User: The target is a secretion system C-terminal sorting domain-containing protein from Ignavibacteriota: MKFYLEQNYPNPFNPSTTIEYKIPDDSFVSLIVYDILGREVKTLVNQQQKPGSYKVLMDGGSLASGTYFYRINYGNKIISRKMLLIK

The starting nanobody, numbered sequentially along its chain: QVQLVESGGGLVQAGGSLRLSCAASGRTFSIAVMGWFRQAPGKEREFVAAIDWDSGYTYYADSVKGRFTISRDNAKNTVYLQMNSLKPEDTAVYYCAALSLQEESPSGGIKFYWGQGTQVTVSS

In silico complex, binder last:
């Protein structure tokens, strides 16, 4: 099993989307959403996690339409992806 | 890894127009958003406009809505800022910015790159 971060689905989304990722080993994981200015707007995951597949709901109800980024940290590895909220 | 070069700044009378350009080079495939910020003397750098590189979705600060238009040319890796109905309050150094996604790397995730800036001066 490899560490990876899937593209959110649906995309574009309104107002919710699902983010999937896989963790190959025990590690501390953070999954944070950023706006186009690089500001943190939501923390979706911030905890120790066991190996497995995870699905996380991203609720954009309080956010304005536009481009957002989600970044996962797994140990010292980072993956980021872009998502589009259209209300 | 991404280099940004602004051009098109200058001196213009109030009510006039000016078009800024910003050409990106280097690892441009990773660019997710490009845009413009500005900084007047003694003030904080402020957001002006941005464009999503893939979707073309645009964003504007309230102070420039209806007067400024951001656009891009994919073939030239270039973003433009058309500034109309200029006011003395628009006087600032305008900085091009690019937000890049580094999908794999300890340095990774989300990185901002900045140009050197171009002066825009609007006289009354």
């Amino acid at each position: 099993m490899k560490f990876y971060l899937e593209q959110n689905y649906p995309n574009p989304f309104n107002p919710s989307t699902t983010i999937e990722y896989k963790i190959p080993d025990d590690s501390f994981v953070s999954l944070i959403v950023y706006d186009i200015l690089g500001r943190e707007v939501k923390t979706l995951v911030n905890q120790q996690q066991k190996p497995g597949s995870y699905k996380v709901l991203m609720d954009g109800g309080s956010l304005a339409s536009g481009t957002y980024f989600y970044r996962i940290n797994y140990g010292n590895k980072i993956i980021s992806r872009k998502m589009l909220l259209i209300k | 890894q991404v280099q940004l070069v602004e051009s098109g700044g200058g001196l213009v009378q109030a009510g006039g127009s000016l078009r800024l350009s910003c050409a990106a080079s280097g690892r441009t495939f990773s660019i997710a958003v490009m845009g413009w910020f500005r900084q007047a003397p003694g003030k904080e750098r402020e957001f002006v406009a941005a464009i999503d590189w893939d979707s073309g979705y645009t964003y504007y600060a309230d102070s420039v809505k209806g007067r400024f238009t951001i656009s891009r040319d994919n073939a030239k890796n270039t973003v433009y800022l058309q500034m109309n109905s200029l006011k003395p309050e628009d006087t600032a150094v305008y900085y091009c910015a690019a937000l890049s996604l580094q999908e794999e790397s300890p340095s990774g995730g989300i990185k901002f790159y900045w140009g050197q800036g171009t002066q825009v001066t609007v006289s009354s």

All structures and binding changes here come from computed predictions, not laboratory measurements.

In the binder's CDR2, D52 hydrogen-bonds to target T67 and forms a salt bridge with K82, while Y57 rests against target S65, G66, L84 and I86. Are D52N and Y57G together tolerated without loss of affinity?

Expert: No, predicted affinity falls sharply, and no reliable complex emerges. Asparagine lacks the charge that pairs with target K82, and glycine gives up a whole ring, so either replacement could be responsible.

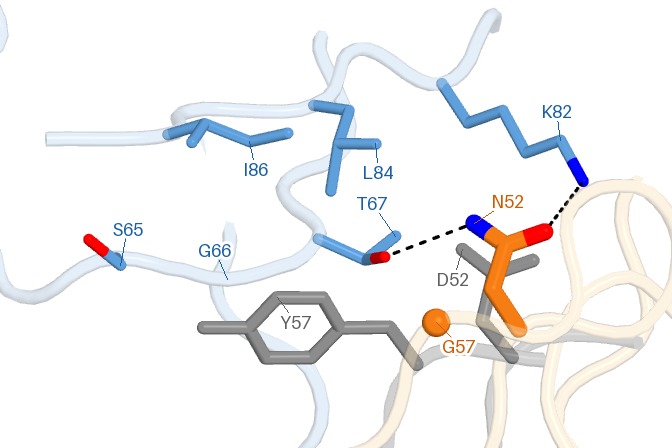
D52N and Y57G near target T67, K82 and L84, with old side chains gray, new ones orange and target residues blue. In every panel, a dashed line is a polar contact in that particular model; the text follows the consensus of the predictions, so the two can differ.

User: Binder V33 in CDR1 grazes target I36, T67 and F69, and L99 in CDR3 lies against target I36 and F69. V33P with L99D would impair recognition. True?

Expert: True, predicted recognition is badly impaired, with no dependable docking. Aspartate may put a charge against a hydrophobic patch, or proline may distort CDR1.

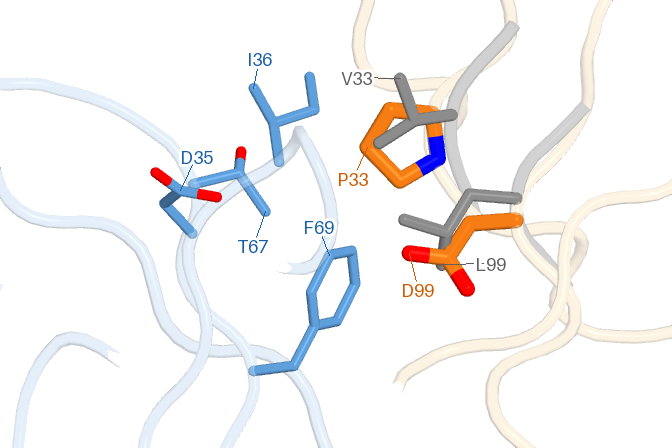
V33P and L99D near target I36, T67 and F69.

User: Binder D52 bonds to target T67 and K82. Rate D52R alone as positive, negative or null for affinity.

Expert: Strongly negative, by prediction. The binding geometry becomes uncertain, probably because a long, positive side chain replaces the short acid that pairs with the target's positive K82.

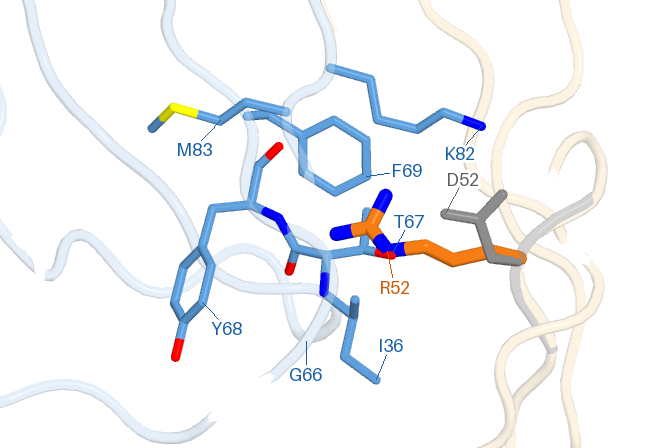
D52R near target T67, F69 and K82, with the structures superimposed.

User: Binder Y57 touches target S65, G66, L84 and I86, while Q102 and K111 in CDR3 make no lasting contact. Is Y57F with Q102G and K111Y an upgrade or a downgrade?

Expert: A predicted upgrade, and this mutant becomes the parent sequence. F57 keeps target S65, G66 and I86, while G102 and Y111 make no consistent contact. The backbone of binder G108 gains hydrogen bonds to target S80, so CDR3 may settle better, but no single replacement can be credited.

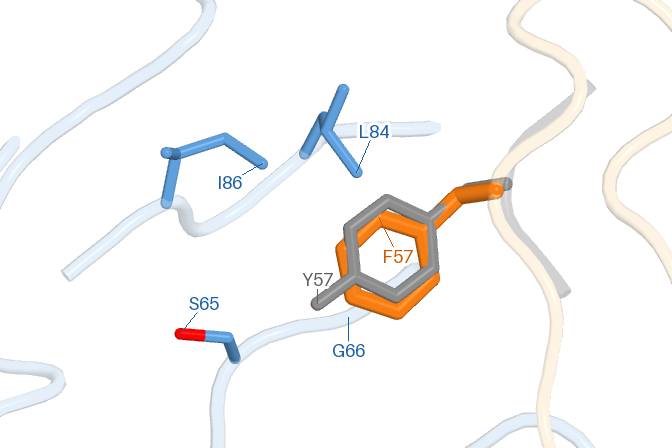
Y57F near target S65, G66, L84 and I86.

User: Binder V33 brushes target I36, T67 and F69, and D52 bonds to target T67 and K82. Binder Y59 touches target I36 and G66 and hydrogen-bonds to T67's side chain and backbone. Are V33A, D52L and Y59F together tolerated?

Expert: No, predicted affinity drops steeply, and the binder finds no convincing placement. Losing both the acid and the tyrosine hydroxyl plausibly strips target T67 and K82 of polar partners, though the smaller A33 may contribute.

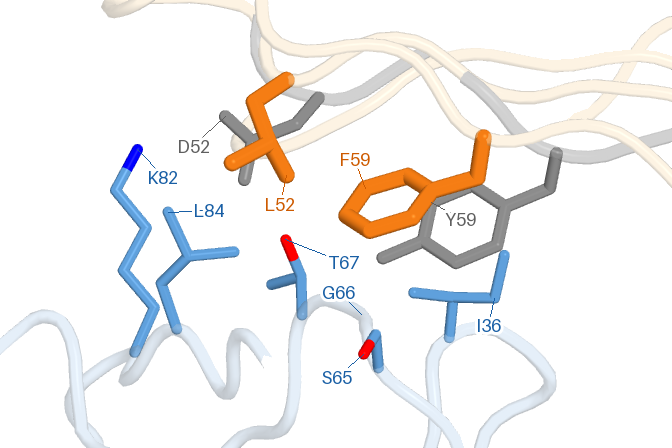
Y59F and D52L near target I36, T67 and K82.

User: Binder F112 in CDR3 sits against target L37 and G38. F112H would impair recognition. True?

Expert: True, and severely so in the prediction. H112 makes no stable contact, and the binder shifts, gaining contacts at target I36 and G38 but losing those of A32 with target F69 and F37 with target L37. The smaller, more polar ring probably suits this hydrophobic loop poorly.

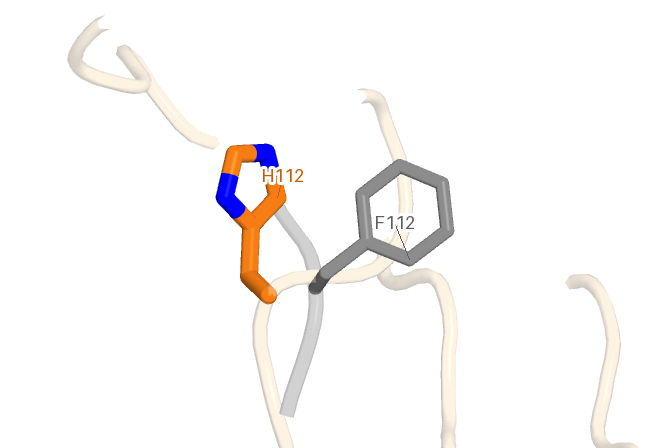
F112H with the structures superimposed and no target residue close enough to draw.

User: Binder A32 in CDR1 touches target F69, and S105 in CDR3 has no regular partner. How does A32F with S105E rate for affinity?

Expert: Strongly negative, most likely. F32 reaches target F69 and K82, and E105 grazes target I78, but binder L101 loses target F69 and binder I110 loses target Y34. The added ring may crowd CDR3 in this parent sequence, although E105 could also matter.

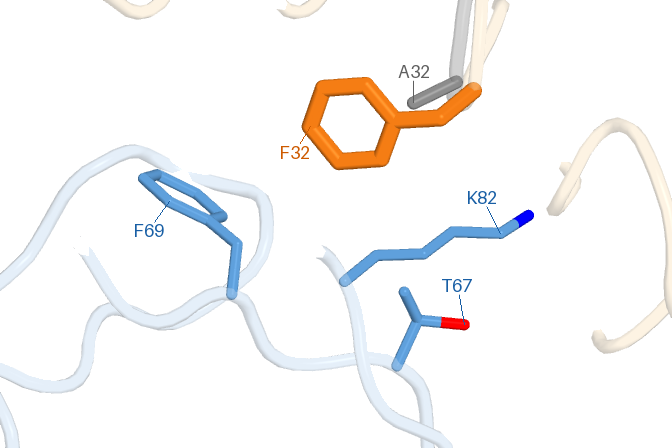
A32F near target T67, F69 and K82.

User: Binder A32 contacts target F69, and P106 in CDR3 skims target K77 and I78. Is A32E with P106T an upgrade or a downgrade?

Expert: An upgrade in the prediction, making this the new parent sequence. E32 keeps target F69 and adds a salt bridge and a backbone hydrogen bond to K82, while T106 only brushes target I78. Another acid at that lysine is a plausible cause, but removing the proline may help too.

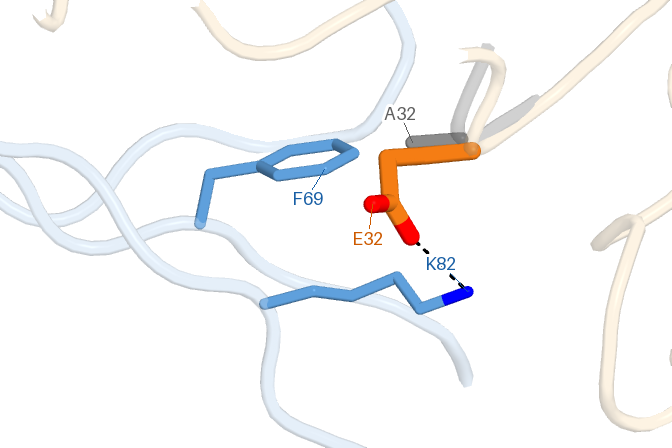
A32E near target F69 and K82.

User: Binder L99 now leans on target F69. Is L99P tolerated without loss of affinity?

Expert: Yes, predicted affinity even improves, so P99 joins the parent sequence. It still touches target F69, but the binder repositions. Binder A50 meets target I36, E104 meets target K77, and G102 forms a backbone hydrogen bond with target S80, while a few contacts, including binder F37 with target L37, disappear. Proline may hold CDR3 in a shape that fits the target's strand while keeping the position nonpolar.

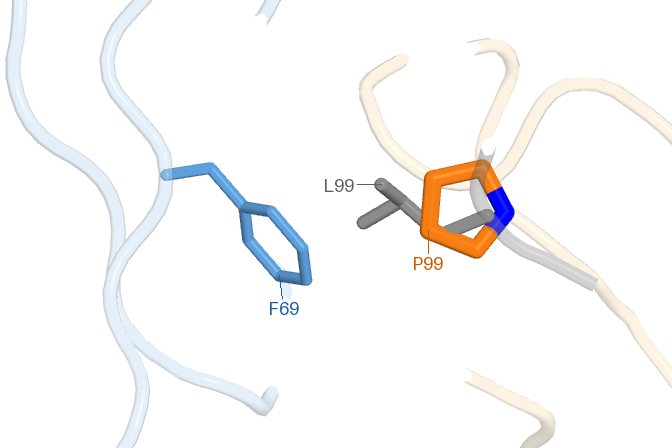
L99P beside target F69, with the structures superimposed.

User: Binder D54 in CDR2 forms a salt bridge with target K82, and Y111 now hydrogen-bonds to the backbone of target I36. D54A with Y111N would impair recognition. True?

Expert: True, predicted recognition suffers heavily. A54 only skims target K82, N111 has no lasting contact, and CDR3 loses contacts with target R81 and K77. Alanine cannot pair with lysine and asparagine is probably too short to reach target I36, so either could explain it.

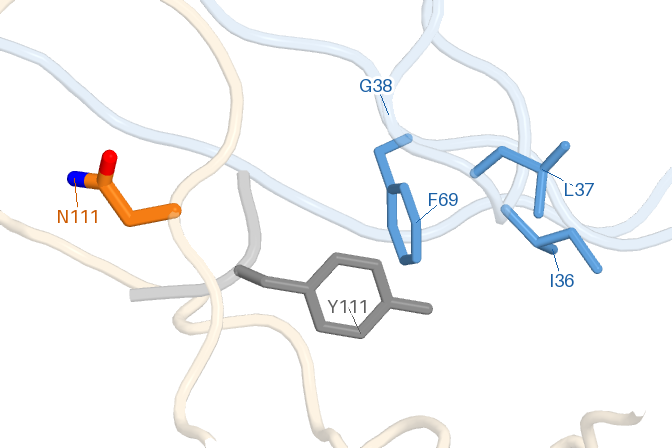
Y111N near target I36, L37, G38 and F69.

User: In CDR3, S100 grazes target S80, L101 lies over target F69, S80 and R81, and E104 touches target K77. How do S100R, L101F and E104Q together rate?

Expert: Null, most likely, so the parent sequence stays. R100 remains peripheral, F101 extends to target K82, and Q104 keeps target K77. Position 101 seems to have room for a ring, and the charge at 104 seems dispensable, unless the effects cancel.

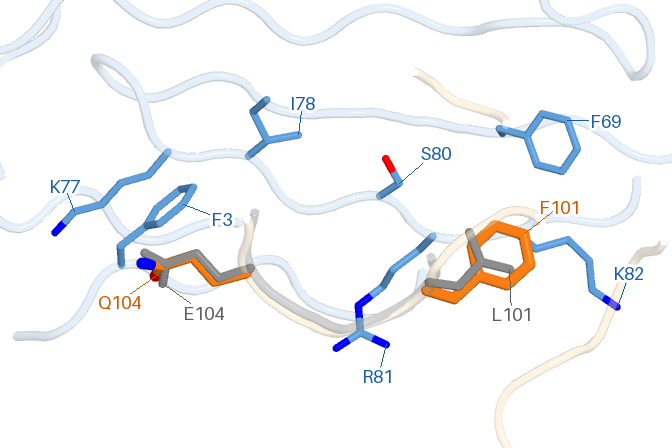
L101F and E104Q near target F69, K77, R81 and K82.

User: Binder T106 lightly touches target N76 and I78. Is T106E an upgrade or a downgrade?

Expert: Neither; it is a predicted sideways move and is not kept. E106 brushes the same residues, suggesting that this position is too peripheral for the charge to matter.

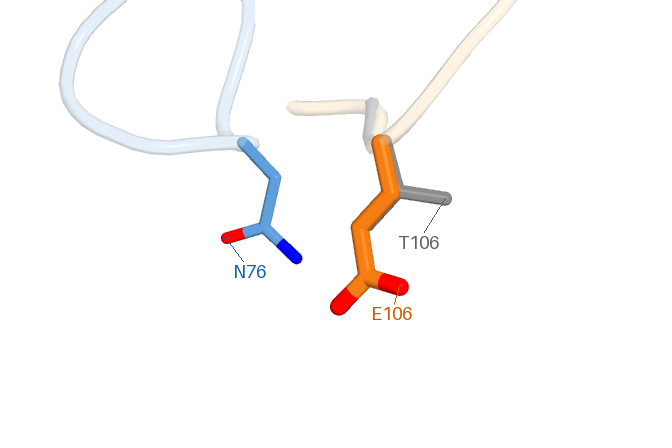
T106E beside target N76.

User: Binder I110 in CDR3 nestles against target Y34, F69 and R71. Is I110V tolerated?

Expert: Yes, with predicted affinity about unchanged, and the parent sequence keeps I110. Valine loses target R71 but retains Y34 and F69, so covering those aromatic rings is probably what counts.

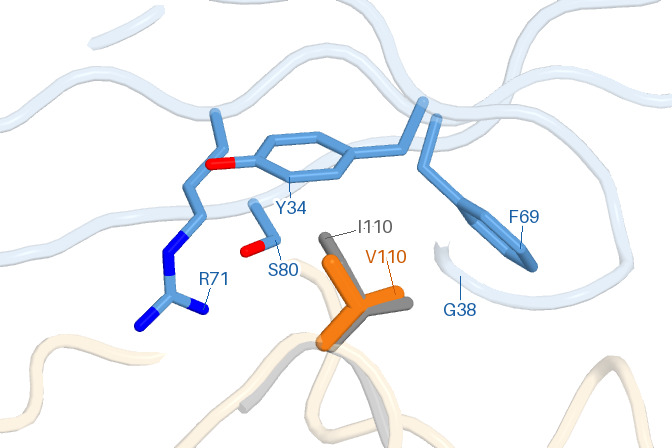
I110V near target Y34, F69 and R71.

User: Binder S105 shares a backbone hydrogen bond with target I78, and Y111 bonds to the backbone of target I36. S105A with Y111K would impair recognition. True?

Expert: True, the predicted impairment is large. Both bonds vanish, leaving A105 skimming target N76 and I78 and K111 without a steady partner. Alanine could still make a backbone bond, and both mutants that remove Y111 fare badly, so suspicion falls on losing the tyrosine, though neither isolates it.

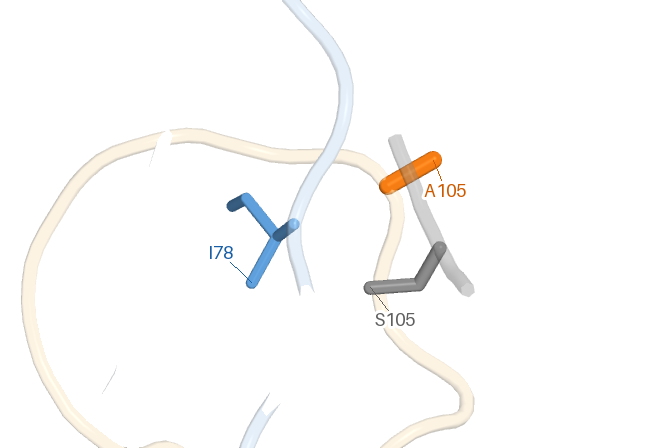
S105A beside target I78.

User: Binder E32 forms a salt bridge with target K82, L101 covers target F69, S80 and R81, and S105 bonds to target I78's backbone. How do E32F, L101F and S105E together rate?

Expert: Null, by prediction, leaving the parent sequence as it is. F32 only grazes target K82, and the backbone bonds to target I78 and S80 go. However, F101 reaches target K82 and binder E103 forms a salt bridge with target K77, which may compensate. F32 and E105 fare badly together in the earlier parent sequence, so their effect apparently depends on context.

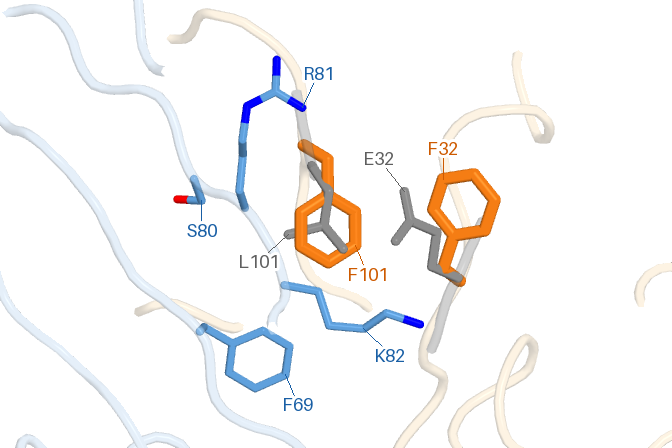
L101F and E32F near target F69, S80, R81 and K82.

User: Binder D52 bonds to target T67 and K82, and G102 pairs with the backbone of target S80. Is D52Y with G102F an upgrade or a downgrade?

Expert: A large predicted downgrade, with no trustworthy complex. Tyrosine removes the charge facing target K82, as every replacement tried at 52 does, and a ring at 102 may also disturb the backbone pairing.

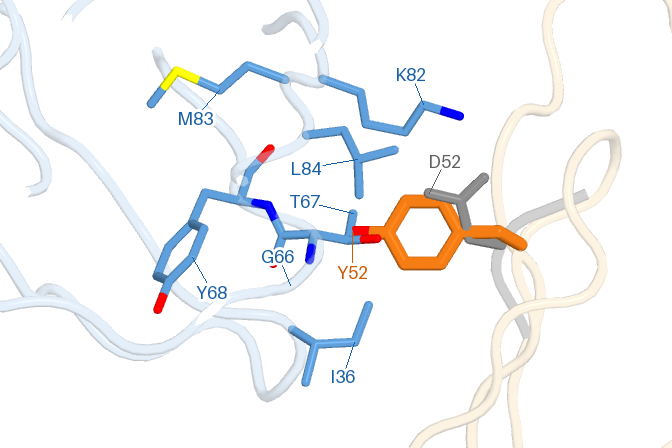
D52Y near target T67, K82 and L84, with the structures superimposed.

User: Which sequence comes out best, and what does this target want from a binder?

Expert: The best carries A32E, Y57F, L99P, Q102G, P106T and K111Y, and is predicted to bind far better than the start, with a confidently modelled interface: QVQLVESGGGLVQAGGSLRLSCAASGRTFSIEVMGWFRQAPGKEREFVAAIDWDSGFTYYADSVKGRFTISRDNAKNTVYLQMNSLKPEDTAVYYCAAPSLGEESTSGGIYFYWGQGTQVTVSS

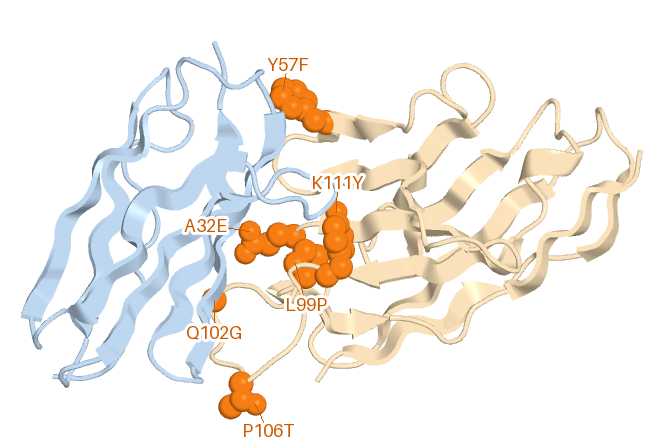
The final complex, with the target pale blue, the binder pale orange and side chains that differ from the start as orange spheres.

The predictions favor acids around target K82: binder D52 above all, supported by D54 and a more replaceable E32. They favor tyrosines at binder 59 and 111, hydrogen-bonding to target T67 and the backbone of I36, though neither is tested alone. Target I36, L37, F69 and L84 suit nonpolar partners such as binder A50, F47, P99 and F57, with leucine or phenylalanine at 101 and isoleucine or valine at 110. Proline at 99 appears to help the CDR3 backbone, at G102 and S105, pair with target S80 and I78, while 100, 104 and 106 look permissive.

The predictions argue against replacing binder D52 or putting histidine at 112 and, less certainly, against a charge at 99, glycine at 57 or losing the tyrosine at 111.